Mutating a minibinder against an Acinetobacter OprD family porin

The target was an OprD family porin from the Acinetobacter calcoaceticus/baumannii complex.

Target sequence: MSPDVQASYYFTQLKDTYDQHYLGGKVTKSFGKGKFTSDLRYFNSYDLGQALVGSISNQMYTSSFSYQLKHHLFNVGYQKVDGSEALPYLKGAGPYTPTTVMVSYFSLPHESTWWLRYDYNFAGLGLPGLVLSNKYLHGFNARIAGNSAEKKEWEGDTELAYTM

Starting binder: EPSYFAFFLKRRGGDIVFDFVAIDGDDAEFFRELDREARQNRFRSVREVRRFLRRRRRRYPDYDDIFDIVDFALDIFDAFF

The predicted pose of the binder on its target:
Amino acid sequence: MSPDVQASYYFTQLKDTYDQHYLGGKVTKSFGKGKFTSDLRYFNSYDLGQALVGSISNQMYTSSFSYQLKHHLFNVGYQKVDGSEALPYLKGAGPYTPTTVMVSYFSLPHESTWWLRYDYNFAGLGLPGLVLSNKYLHGFNARIAGNSAEKKEWEGDTELAYTM
Amino acid sequence: EPSYFAFFLKRRGGDIVFDFVAIDGDDAEFFRELDREARQNRFRSVREVRRFLRRRRRRYPDYDDIFDIVDFALDIFDAFF
């Protein structure tokens, strides 16, 4: 079976605020008894017009690598914000990053983030529709405007989702 | 219409966030009320989340299965975080 290759480009513009270009690539390929996925994403954001939320010059890239074996998903990744401002985004828009969580987006200025994730699909134990996800994220090197001290953050997430 | 629910336990620093996603279906009001009440709390430990859940289980006796599932997820969360 040939690898599944997906590429995406999105452009978002908020008048007098910012432009954002998104470029994404995902490759899924059989590897051993499972499937390996590489998911790379890039964001380039800059202010335009009247710059109503201020000057923006921000690049962010995300690397995510997954291995699906039967009902198990193993995932690791890394994300880097290159810029003196946080990544701009529209509230309520779907997450385009693997780091988007309920409390933090791990996209502070200069922030580097790595994470580990494990999912189990309970169809493997006779409970289709039920998925458990555990994720640990660690962000470092974040520097917020007006404060040169490094900020570190971590988050542990447990999600249980059921679809009928 | 298919029913969906999810809940999230997140720890960052000394705080725990406990959220439910509202679902469409027969139980939507229950999930919305539970989520609203959880968001009004600041949980600092798993013990506080368990106490909150025990009080809510008594008020909603017809939802024991849901509370059992939430307790299972909380056990997993507590073991790792």

Every structure and effect here came from computational prediction, and none was measured.

Design 1. Phe81→Leu made predicted affinity fall sharply. In the parent, the binder's C-terminal ring lay against Tyr136, Gly156 and Asp157 of the target. The mutant could not be placed reliably, but leucine probably covered too little of this patch, where a glycine leaves room for a flat ring.

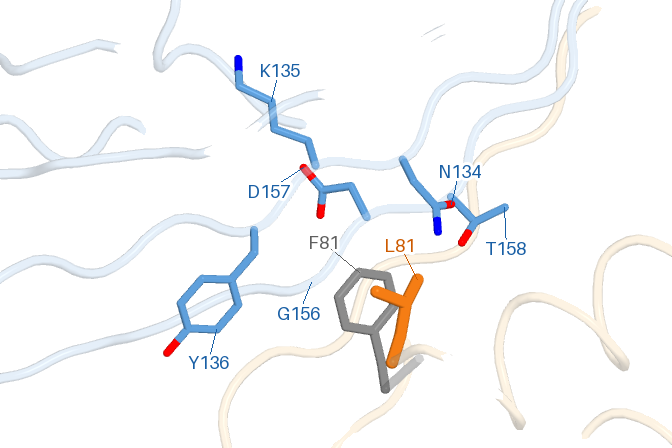
Phe81→Leu overlaid on the parent's pose near target Tyr136, Gly156 and Asp157, with the old side chain gray, the new one orange and target residues blue. In every panel, a dashed line is a polar contact in that particular model; some don't hold up in repeat predictions, and the text doesn't count them.

Design 2. With Phe7→Arg + Arg12→Phe, predicted affinity fell. Arg7 touched the target's Met102 and Glu159 but lost both the backbone hydrogen bond and the side-chain contact with Leu160. Phe12 gave up a salt bridge to target Glu153 and only grazed Trp154. Binder residues 3, 4 and 6 also lost contacts, suggesting a loosened first strand.

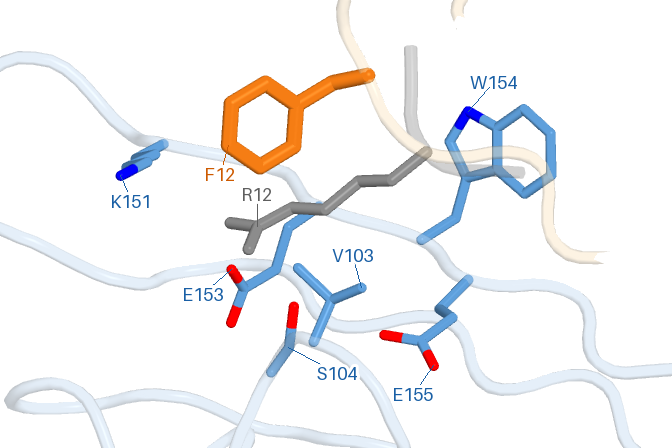
Arg12→Phe with target Lys151, Glu153 and Trp154.

Design 3. Phe8→Lys + Ile76→Met lowered predicted affinity. Lys8 still touched target Glu159, without forming a salt bridge, and Met76 still touched Leu132. Elsewhere, the binder's Arg12 lost its salt bridge to Glu153 and Tyr4 left Ala161. Those indirect changes may have mattered, but neither mutation could be singled out.

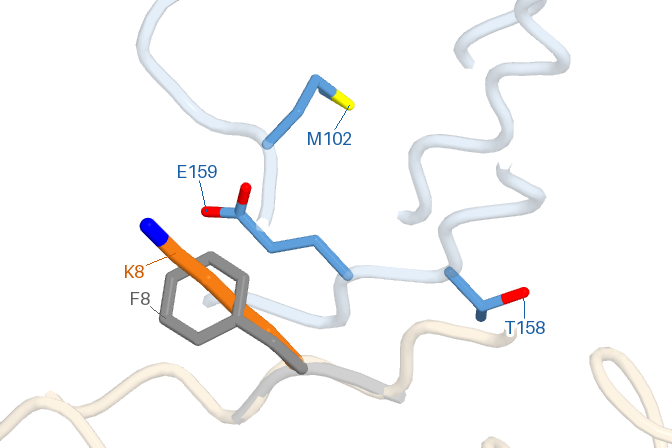
Phe8→Lys with target Met102, Thr158 and Glu159.

Design 4. Ile69→Ala + Phe77→Ala brought a large fall in predicted affinity. These residues of the binder's third helix had rested on target Leu160 and Thr158, respectively. No trustworthy complex emerged, plausibly because two methyl groups could not replace so much hydrophobic surface.

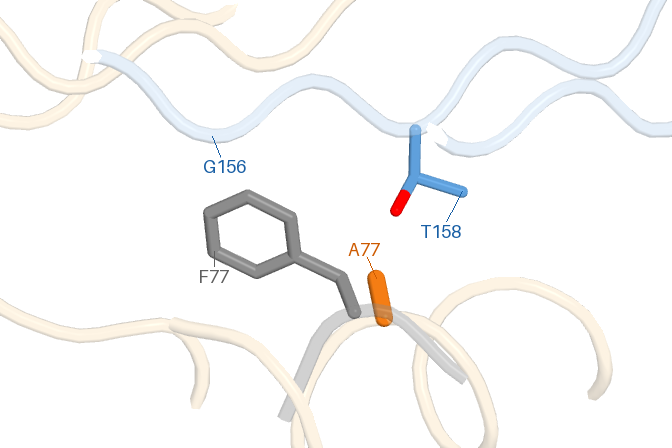
Phe77→Ala overlaid on the parent's pose, with target Gly156 and Thr158.

Design 5. Tyr4→Ile left predicted affinity about level. Near the start of the binder's first strand, tyrosine had touched target Ala161 and Thr163, whereas isoleucine reached only Thr163. The ring seemed dispensable, but with nothing gained, the starting binder remained the parent.

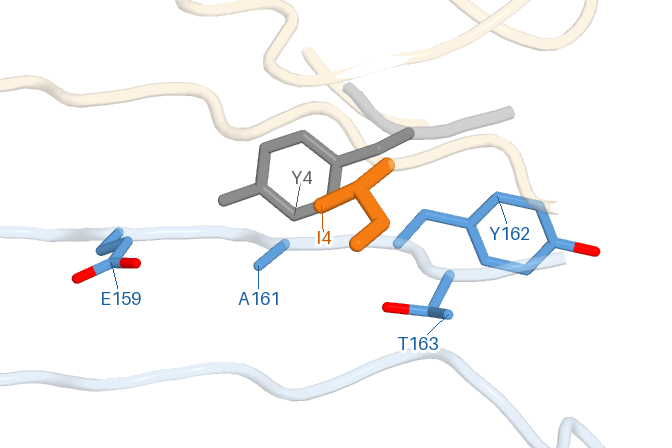
Tyr4→Ile with target Ala161 and Thr163.

Design 6. Predicted affinity fell steeply with Tyr4→Arg + Lys10→Tyr, and the binding mode became uncertain. Lys10 had lain against target Val103 and Asp157, a setting that suits a flexible hydrocarbon stem with a positive tip. A rigid ring may have fitted poorly there, though a charge in Tyr4's place could also have hurt.

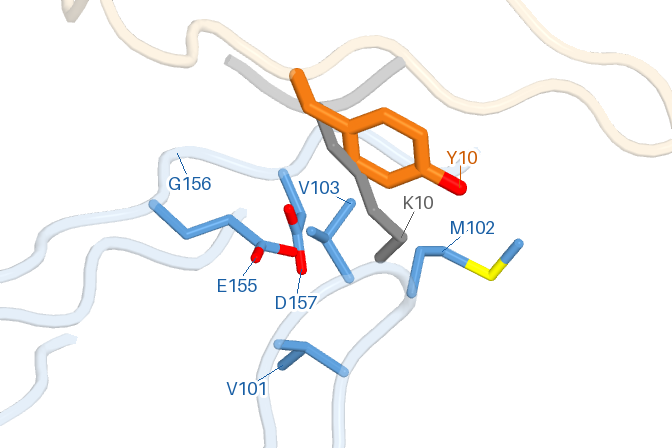
Lys10→Tyr with target Val103, Glu155 and Asp157.

Design 7. Phe7→Leu + Lys10→Asn caused predicted affinity to fall. Leu7 kept the backbone hydrogen bond to target Leu160 but lost the side-chain contact. The shorter, neutral Asn10 touched Glu155 and Asp157 but no longer reached Val103. Either lost hydrophobic contact might have been responsible.

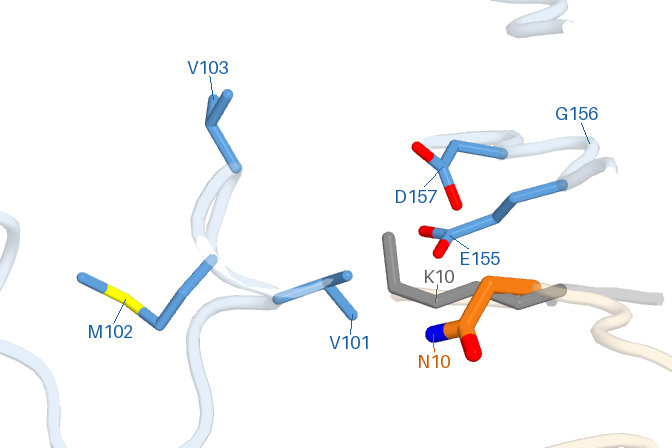
Lys10→Asn with target Val103, Glu155 and Asp157.

Design 8. With Phe7→Ile + Arg12→Lys, predicted affinity rose. Like leucine, Ile7 kept only the backbone bond to target Leu160, so that side-chain contact was apparently not essential. Lys12 preserved the salt bridge to Glu153 without arginine's close approach to the target's like-charged Lys151. Reduced repulsion or isoleucine's preference for strands could explain the gain. Both mutations went into the new parent.

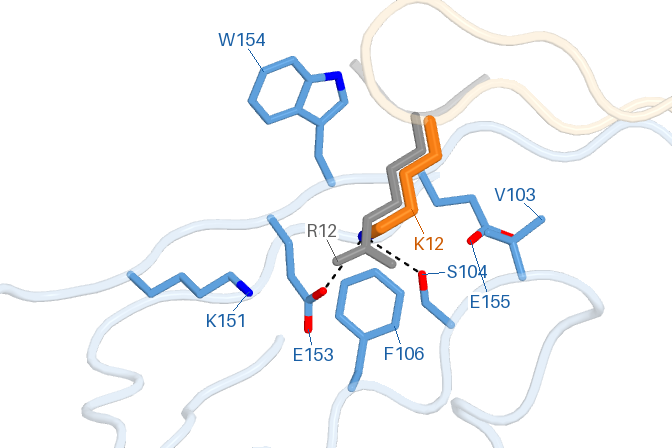
Arg12→Lys with target Lys151 and Glu153.

Design 9. Lys12→His raised predicted affinity. Histidine traded the salt bridge for a hydrogen bond to the same target residue, Glu153, and also touched Val103, Ser104 and Glu155. A compact polar ring seemed to fill this site better than lysine while keeping the hydrogen bonding that phenylalanine could not offer. His12 was carried forward.

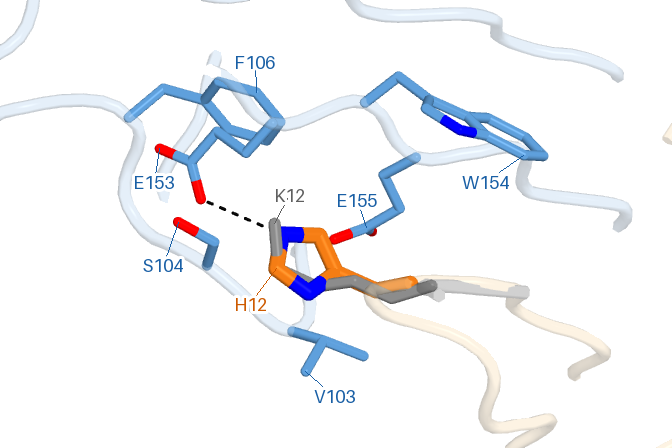
Lys12→His with target Val103, Ser104, Glu153 and Glu155.

Design 10. Arg11→His + Ile76→Pro sent predicted affinity far below the parent's, leaving no dependable model of the complex. Arg11 had lain against target Trp154 and made a backbone hydrogen bond to Gly156, while Ile76 had contacted Leu132. Proline may have distorted the binder's third helix, but losing arginine's long side chain beside the tryptophan could have contributed.

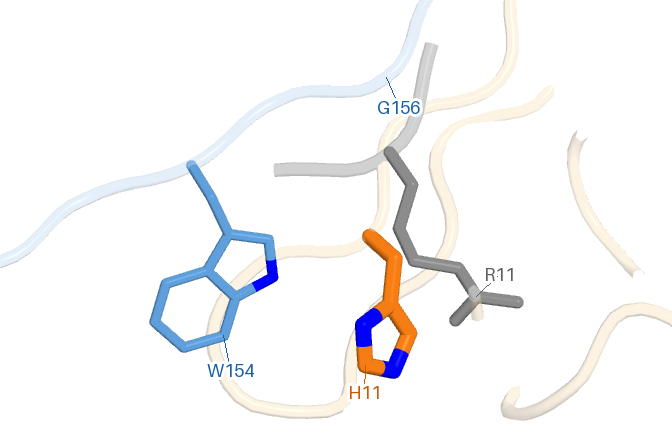
Arg11→His with target Trp154 and Gly156.

Design 11. After Tyr4→Ile + Phe77→Ile, predicted affinity fell heavily. The parent's Tyr4 touched target Thr163 and its Phe77 touched Thr158, while the mutant's placement was unresolved. Since Ile4 alone had been harmless in an earlier parent, suspicion fell on position 77, where a branched aliphatic side chain may be a poor substitute for a ring.

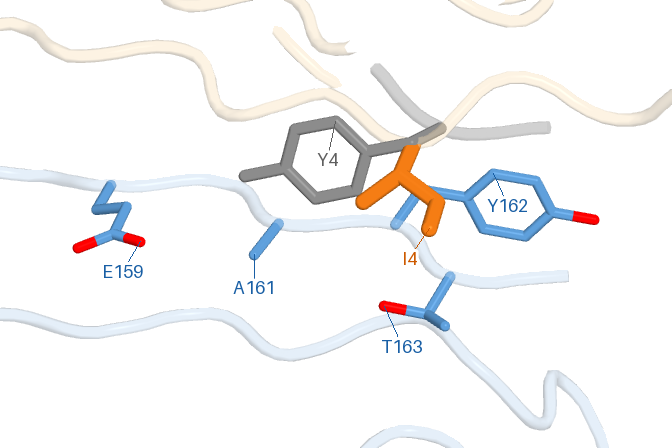
Tyr4→Ile with target Ala161 and Thr163.

Design 12. A large fall in predicted affinity followed Lys10→Glu + Phe77→Ala. In this parent, Lys10 donated a hydrogen bond to the backbone of target Val101, besides touching Val103 and Asp157. Glutamate could not donate that bond and would bring negative charge near Asp157, while alanine removed the ring over Thr158. The complex was too uncertain to confirm either explanation.

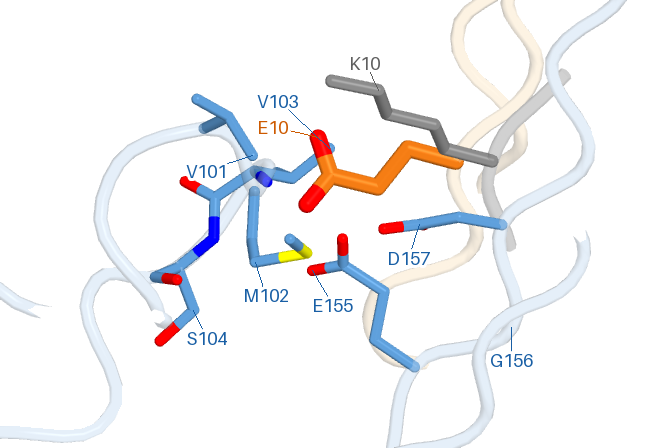
Lys10→Glu overlaid on the parent's pose, with target Val101, Val103 and Asp157.

Design 13. Ser3→Asp made no appreciable difference to predicted affinity. Both versions of this binder loop residue formed a backbone hydrogen bond with target Met164, an interaction that depends little on the side chain. The parent kept serine.

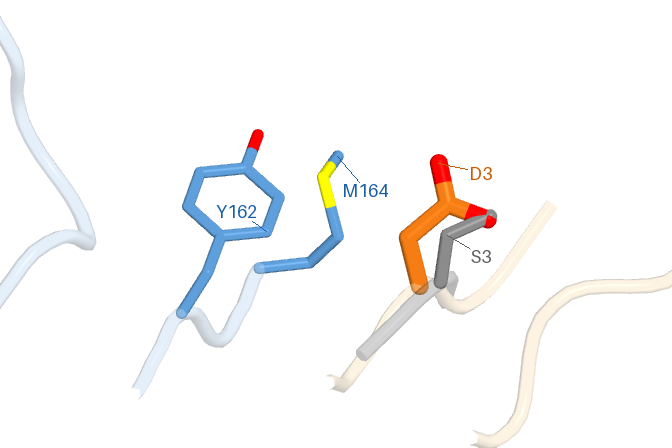
Ser3→Asp with target Tyr162 and Met164.

Design 14. Predicted affinity fell with Ala6→Val + Phe77→His. Val6 retained contact with target Ala161 and added Glu159, while His77 stayed against Thr158 and gained a hydrogen bond to it. These additions did not explain the result, although the binder's Phe81 lost contact with target Asn134. The fall was smaller than in designs with alanine or isoleucine at 77, perhaps because histidine kept a ring, though the accompanying mutations differed.

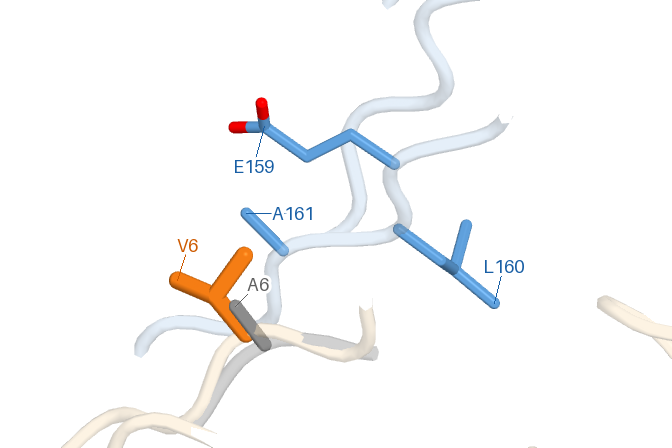
Ala6→Val with target Glu159, Leu160 and Ala161.

Design 15. Ser3→Asp + Phe5→Trp produced a rise in predicted affinity. Asp3 simply maintained the backbone bond to target Met164. Trp5 kept phenylalanine's backbone bond and side-chain contact with Tyr162, and its larger ring also reached Leu130, Leu160 and Ala161. Because Asp3 alone had been neutral in the same parent, covering this hydrophobic patch was the likely source of the gain. Both mutations were kept.

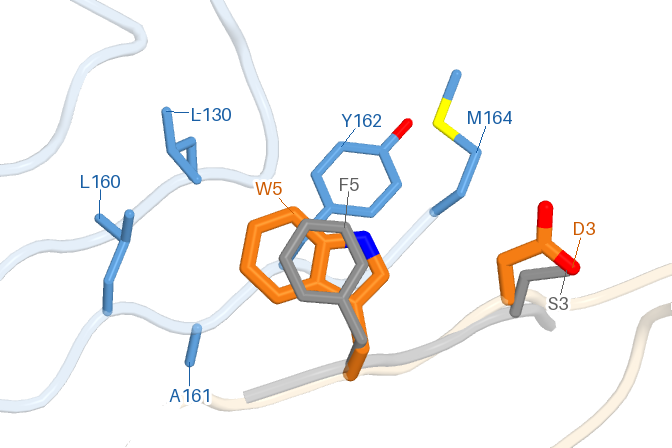
Ser3→Asp + Phe5→Trp with target Leu130, Leu160, Ala161, Tyr162 and Met164.

Design 15 was the best overall, with a confidently modelled interface and predicted affinity far above the start. It differed from the starting binder by Ser3→Asp + Phe5→Trp + Phe7→Ile + Arg12→His.

Final binder: EPDYWAIFLKRHGGDIVFDFVAIDGDDAEFFRELDREARQNRFRSVREVRRFLRRRRRRYPDYDDIFDIVDFALDIFDAFF

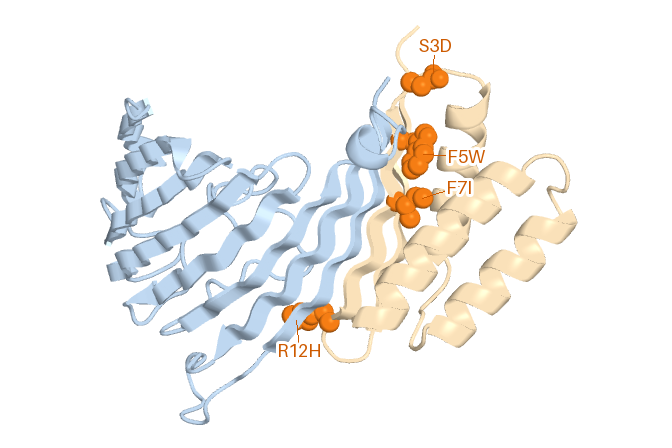
The final complex, with the target pale blue, the binder pale orange and side chains that differ from the start as orange spheres.

For this target, the predictions favored a binder that pairs along the strand ending at Met164, with backbone hydrogen bonds from binder positions 3, 5, 7, 9 and 11 to target Met164, Tyr162, Leu160, Thr158 and Gly156. They favored a large aromatic at 5, over Leu130, Leu160 and Tyr162, and histidine at 12, which in the final model hydrogen-bonded to Glu153, Glu155 and the Trp154 backbone. Lysine at 10 suited the site by Val101, Val103 and Asp157, although it was only ever replaced alongside another mutation. Position 7 accepted isoleucine, and positions 3 and 4 allowed some freedom.

The binder's third helix and tail supplied the remaining hydrophobic cover: Phe72 against target Phe122 and Leu160, Ala73 against Leu160, Ile76 against Leu132, Phe77 over Thr158, and Phe81 by Tyr136 and Gly156. The clearest thing to avoid was replacing the ring at 81 with leucine. Paired mutations also argued, less directly, against replacing Phe77, putting proline in that helix, acid at 10 or a purely hydrophobic ring at 12, and disturbing the strand pairing.